# Redesigning a minibinder for an SRPBCC family protein

The target is an SRPBCC family protein from Bacteroidota, possibly a single domain of it.

Target sequence: MKSVITTMTINAPSDKVWGVIAKANGLEKWFSAIEKCELDGPAGPGAKRVCTTFQGNVLEETILAVDNDAMVFQYSIDRQDMLPTKDVLGTIHVTRLSDSETNVTWLANYNLLDQSMEQVVSSALDQLYQGGIKGIEDLINN

Starting binder: MFDDPEVNKKFQKLIVIFLNIVVKGNPDSKESQKFFDALDEVKDYMPEDQVKALKDYVEEHEQ

A model of the two together, with the target as the first chain:
């Protein structure tokens, strides 16, 4: 079991940051690697989400938790063709630091299908998550 | 991450293109050219040694 933890402080109110994440859809509006994101039904445990990159990679996901009180969002990647991983669990935790500052932690847990790819996978996830969190900040602040 | 949101978008796209090359292996000339075009859009914002490392990897593995 491997993990990647990306943490950033962004200039945005936590309720707005959480609002973007908790929708579970609309990733193409803030996560530039994603061209299309479709959510089957309301955002909540059991909902299926399918994301497509501009390269045609498909990520099939299940929403596992949307905890508005804790500001914790959790999902699994059930199938993907972008990275050589399995048993992928993603967790996003939002923490209020002040009226205008928010801490966002994006955690991935996974197993590698190819152990030689450990560094490539960990570096890529960290960079993608940094870009995603920055994209949330940019979306909110225009 | 970069100050300019448009540069950030281009960098994110570069990462995905590079990942597809590394994971799939042995890129053909079309895949390599897509990578070089994406790299050219952001290379002026990146450290020169990182630009060279990525470029060298793709060139060394092109079929």
């Amino acid at each position: 079991m491997k993990s990647v933890i990306t943490t950033m402080t962004i200039n945005a109110p936590s309720d707005k940051v959480w609002g973007v994440i908790a929708k579970a859809n609309g990733l193409e509006k803030w996560f530039s690697a994603i061209e299309k994101c479709e959510l089957d039904g309301p955002a909540g445990p059991g909902a299926k989400r399918v994301c497509t990159t501009f390269q045609g990679n498909v990520l099939e996901e299940t929403i596992l938790a949307v905890d508005n009180d804790a500001m914790v969002f959790q999902y699994s990647i059930d199938r993907q063709d972008m990275l050589p991983t399995k048993d992928v669990l993603g967790t996003i935790h939002v923490t209020r630091l002040s009226d205008s500052e928010t801490n966002v932690t994006w955690l991935a847990n996974y197993n590698l299908l190819d152990q030689s790819m450990e560094q490539v996978v960990s570096s890529a996830l960290d960079q993608l998550y940094q870009g995603g969190i920055k994209g949330i900040e940019d979306l909110i602040n225009n | 991450m970069f100050d300019d949101p448009e540069v950030n978008k281009k960098f994110q796209k570069l990462i995905v293109i590079f990942l597809n090359i590394v994971v799939k292996g042995n890129p053909d000339s079309k895949e390599s050219q897509k990578f070089f075009d994406a790299l050219d859009e952001v290379k002026d914002y990146m450290p020169e040694d990182q630009v060279k490392a990525l470029k060298d990897y793709v060139e060394e593995h092109e079929q």

All structures and binding changes here are computed predictions, not lab measurements.

## K9M/L19K

In the binder's first helix, K9 rests against target S32, and L19 against target L83 and A124. Changing both is predicted to be highly detrimental, and the starting design remains the running best.

The variant has no reliable pose. Putting lysine's charge against nonpolar side chains is a likely cause, though K9M may contribute.

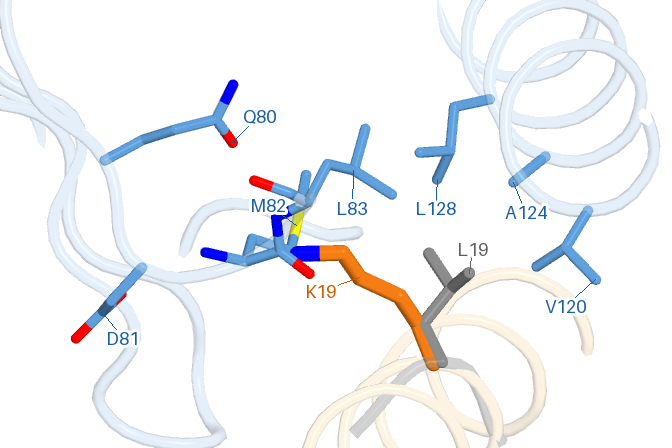
L19K laid onto the earlier pose near target M82, L83 and A124, with the old side chain gray, the new one orange and target residues blue. Dashes in these pictures mark polar contacts in a single prediction; the description keeps to bonds found in a majority of the models.

## N8L/V22I

Also in helix 1, N8 grazes target K134 and D138, while V22 meets target M117 and V120. With these changes, predicted binding goes sharply down.

No convincing complex forms. Position 22 may lack room for anything larger than valine, or position 8 may need a polar group.

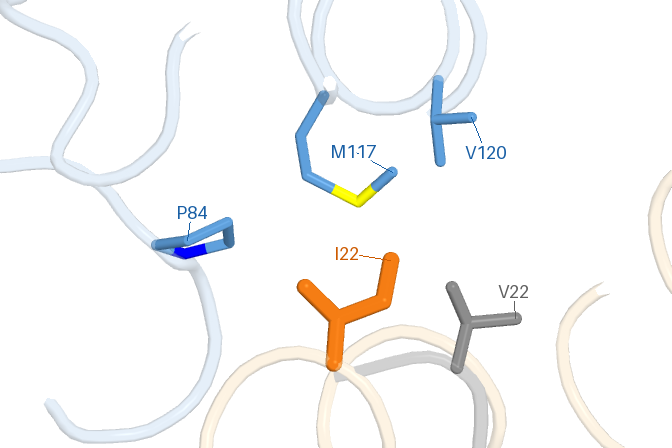
V22I beside target P84, M117 and V120.

## I15S/V22M

This variant changes V22 along with I15, which lies against target Q127 and L128. It comes out as a far weaker predicted binder than the running best.

Its placement is uncertain. Serine gives up most of isoleucine's hydrophobic surface, and methionine again enlarges position 22. Either could be responsible.

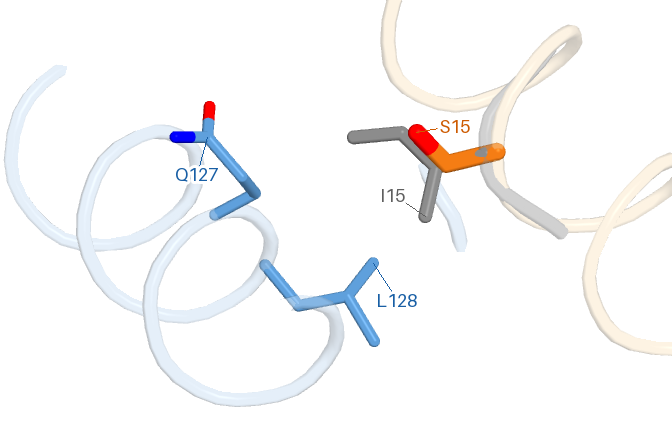
I15S laid onto the earlier pose, near target Q127 and L128.

## I17L/V23M/Q50M

I17 contacts target Q55, V23 only brushes target M82, P84 and M117, and Q50 in helix 3 has no lasting contact. The modelled hold on the target is tighter, making this the running best.

M23 now sits against target M82, L83 and P84, and L17 reaches target F54 as well as Q55. M50 stays off the interface. Binder F11 picks up target Q127, while V22 loses target V120. Methionine's longer reach into a hydrophobic loop plausibly helps, but no change is tested alone.

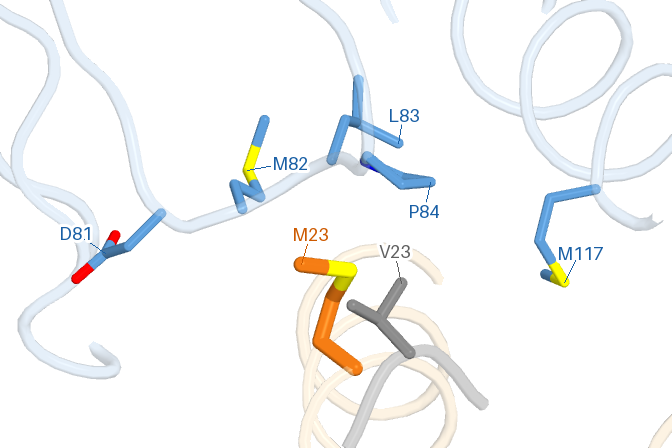
V23M beside target M82, L83 and P84.

## K13R/I15V/L19K

K13 leans on target F54, I15 on target Q127 and L128, and L19 now on target M82, L83 and A124. Predicted affinity falls far below the running best.

No dependable pose emerges. K13R and I15V are chemically mild, so suspicion again falls on a charge at position 19.

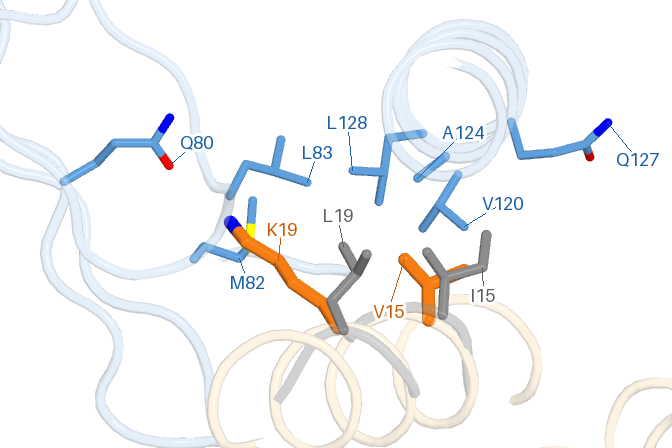
L19K and I15V laid onto the earlier pose, near target L83, A124, Q127 and L128.

## K9T/L19I

Threonine replaces the lysine next to target S32, and isoleucine replaces the leucine on target M82, L83 and A124. The prediction rates the pair as detrimental.

Both keep their partners, but binder M23 loses target M82 and L83. Isoleucine branches closer to the backbone than leucine, which may disturb packing one helical turn away.

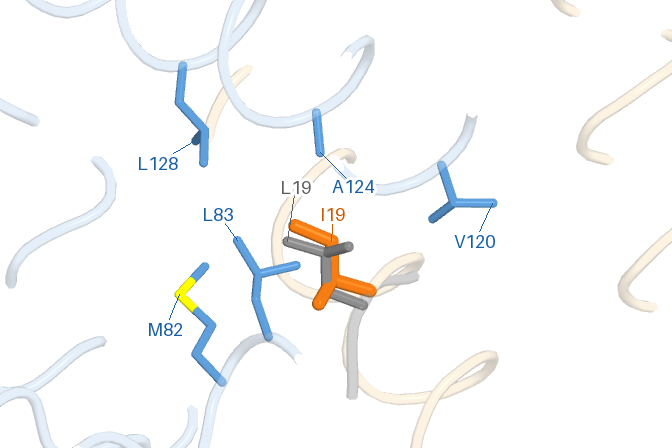
L19I beside target M82, L83 and A124.

## K30E/Y45S

K30 and Y45 belong to helix 2, and neither touches the target consistently. Predicted binding goes up, and this variant becomes the running best.

The new residues also stay clear of the target. Elsewhere, binder N8 gains a hydrogen bond to the backbone of target G131, while M1 loses contact with that glycine. Any benefit is presumably indirect.

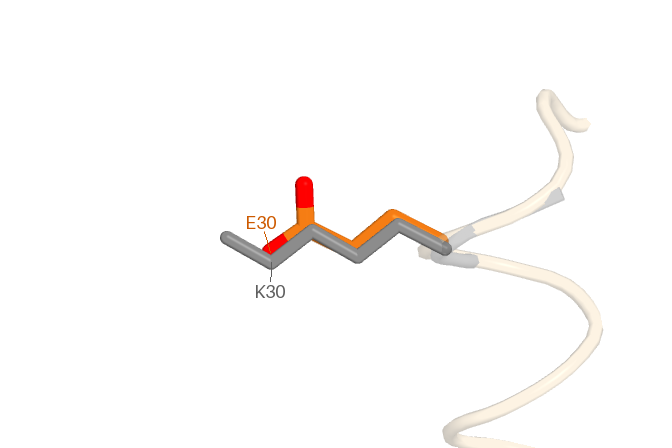
K30E, with no target residue close enough to draw.

## K10R/D37S

Neither K10 in helix 1 nor D37 in helix 2 has a regular partner on the target. In the prediction, this binder is comparable to the running best, and the changes are not kept.

R10 and S37 make no lasting contacts either, which likely explains the tolerance.

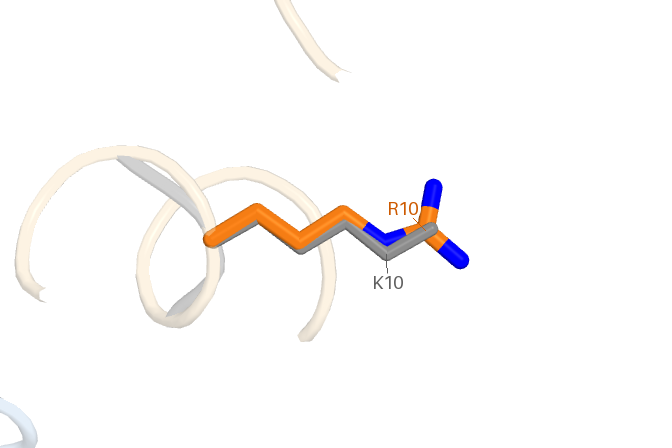
K10R, with no target residue close enough to draw.

## K9R/F11Q/L19I

K9 touches target S32, F11 lies on target Q127, and L19 sits on target M82, L83 and A124. The computed hold is much looser.

R9 and I19 keep their contacts, but Q11 hardly reaches target Q127. Binder M23 loses target L83, as it did with the earlier L19I, suggesting that shape matters at position 19. Losing the ring at position 11 may add to the cost.

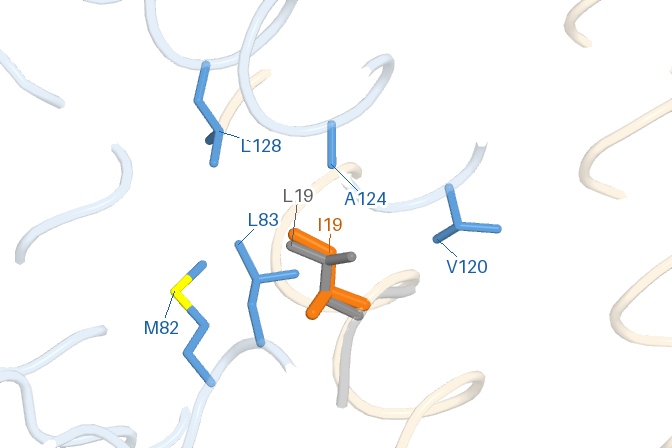
L19I near target M82, L83, V120 and A124.

## N26S/H61R

N26 is in the loop after helix 1 and H61 is in helix 3, both without stable target contacts. Expected affinity increases, so this is the new running best.

Binder V22 regains target V120, but neither new side chain engages the target. The contacts offer little explanation.

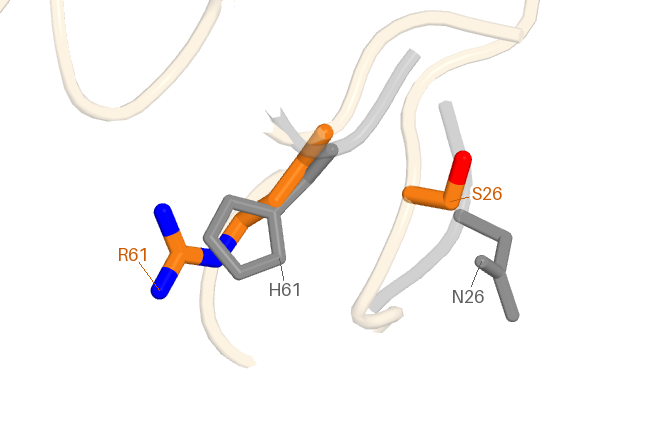
N26S and H61R, with no target residue close enough to draw.

## F11H/N20L

F11 rests on target Q127, while N20 touches target Q55 and hydrogen-bonds to target N57. The pair is predicted to be about neutral, and the running best stands.

H11 hydrogen-bonds to target Q127, and L20 trades its hydrogen bond for packing against target Q55, N57 and M82. Binder F2 gains contacts, while V16 and L19 lose some. The gains and losses may cancel.

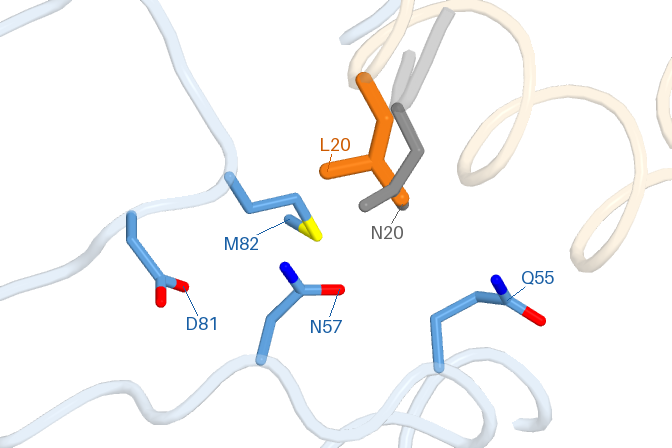
N20L beside target Q55, N57 and M82.

## F2V/Y57H

F2, in the N-terminal loop, skims target K134, and Y57 in helix 3 skims target M117. Modelled binding goes up, and both changes join the running best.

V2 settles against target Q130 and K134, and H57 against target V120. Binder D3 forms a salt bridge with target K134 and F18 reaches target V120, although V22 loses target V120 and M23 loses target M82. Smaller side chains may let both regions seat better.

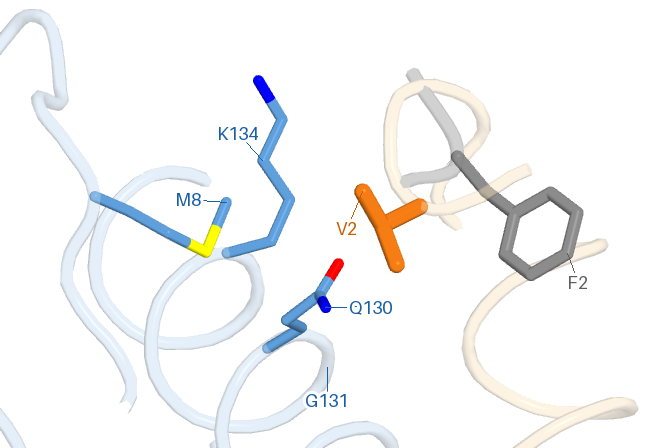
F2V beside target Q130, G131 and K134.

## D3W/L19A

D3 makes that salt bridge to target K134, and L19 covers target M82, L83 and A124. This variant is a much weaker predicted binder.

It finds no trustworthy pose. Tryptophan cannot supply the negative charge, and alanine probably leaves a hydrophobic gap.

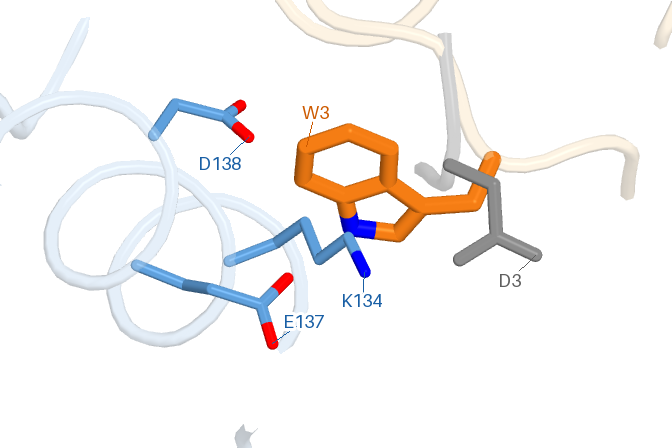
D3W laid onto the earlier pose, near target K134, E137 and D138.

## M1Y/Q12L

M1 only grazes target Q127. Q12 fits among target S32, L128 and G131 and hydrogen-bonds to the backbone of target Q127. The predicted hold becomes far looser.

The binder cannot be placed reliably. Leucine's side chain cannot make glutamine's hydrogen bond, which seems the likelier problem given how little M1 touches.

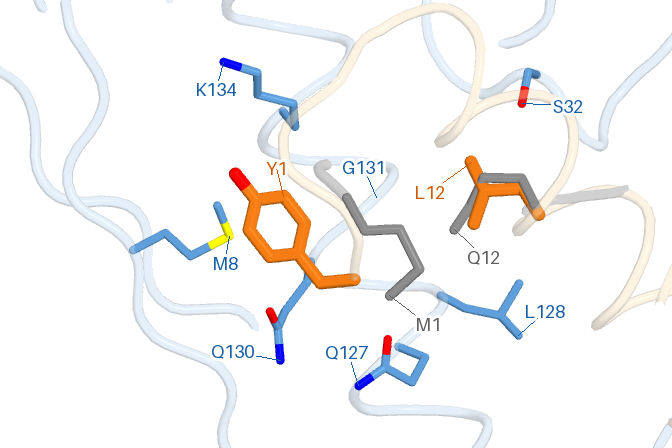
Q12L and M1Y near target S32, Q127, L128 and G131.

## L19H/M23L

L19 contacts target M82, L83 and A124, and one turn along, M23 contacts target L83 and P84. Computed affinity decreases steeply.

No pose is convincing. Histidine brings a polar ring to a greasy patch, and leucine may lack methionine's reach.

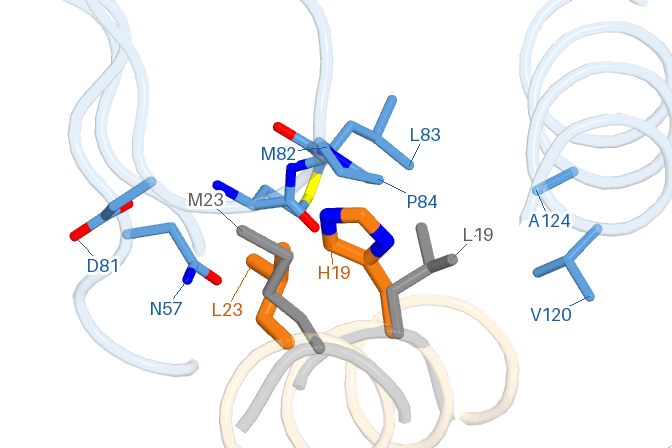
L19H and M23L laid onto the earlier pose, near target M82, L83, P84 and A124.

## M23E/H57N

M23 lies on target L83 and P84, and H57 on target V120. Replacing them is predicted to be strongly detrimental.

The binding position is left uncertain. Glutamate's charge probably suits the hydrophobic loop poorly, especially with target D81 nearby, and asparagine may cover target V120 less well.

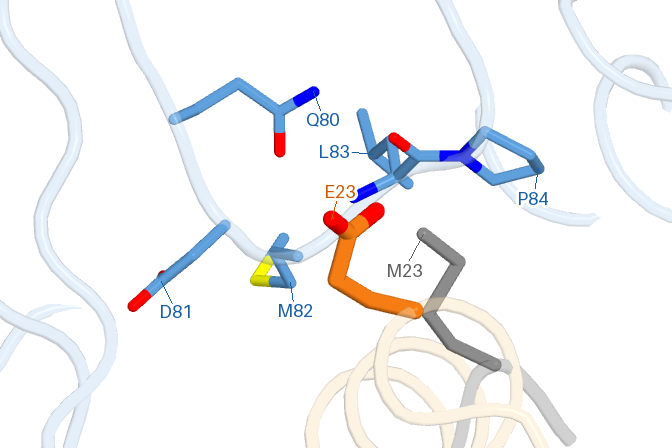
M23E beside target D81, L83 and P84.

## V2I/K9F

V2 touches target Q130 and K134, and K9 touches target S32. Predicted binding drops a long way.

I2 loses target Q130, while F9 adds target F54 and binder Q12 adds target A33. Extra contacts do not guarantee a better fit, and these leave the size of the drop unexplained.

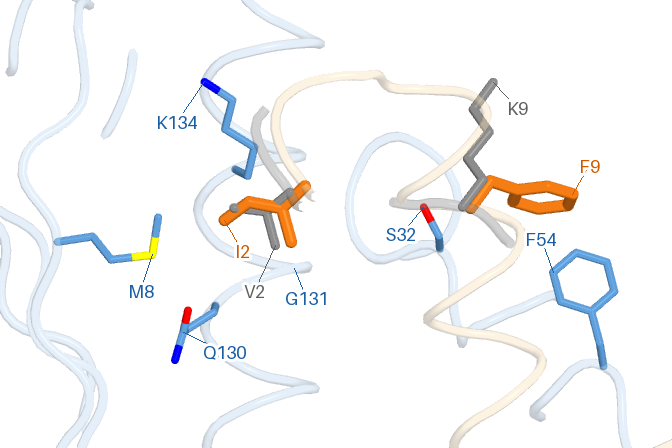
V2I and K9F near target S32, F54, Q130 and K134.

## M1T/N20I

M1 brushes target Q127, and N20 meets target Q55 and hydrogen-bonds to target N57. The variant is modelled as far weaker than the running best.

T1 contacts target M8 and Q130, while I20 touches only target M82. Binder V2 loses target Q130, D3 loses its salt bridge, and I15 swaps target Q127 for A124. Since the N20L variant held up, the lost hydrogen bond alone is an unlikely explanation. Isoleucine's branching or a shifted N-terminus may matter more.

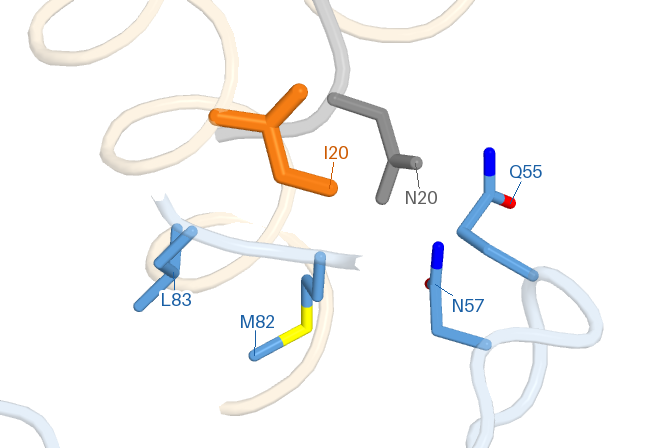
N20I near target Q55, N57 and M82.

## The final design

The best design carries F2V/I17L/V23M/N26S/K30E/Y45S/Q50M/Y57H/H61R. It is predicted to bind far better than the start, with a confidently modelled interface.

Final binder: MVDDPEVNKKFQKLIVLFLNIVMKGSPDSEESQKFFDALDEVKDSMPEDMVKALKDHVEEREQ

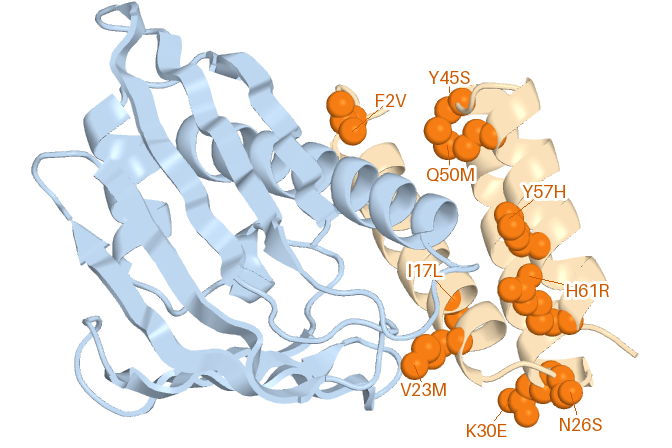
The final complex, with the target pale blue, the binder pale orange and changed side chains as orange spheres.

## What this target wants

Because changes came in groups, each preference is an inference. The predictions favor a hydrophobic face on binder helix 1: I15 against target Q127 and L128, L19 against target M82, L83 and A124, and a long M23 reaching target L83 and P84. Binder V16 and L17 meet target Q55, while F18, a compact V22 and H57 cover target M117 and V120.

Around that face, they favor polar partners: binder Q12 and N8 bonding to the backbone of target Q127 and G131, respectively, and an acidic D3 pairing with target K134 beside a small V2. Binder positions 11 and 20 look more flexible, accepting histidine and leucine together.

The predictions argue against replacing binder L19 or K9, shrinking I15, enlarging V22, removing Q12's amide or putting a charge at position 23.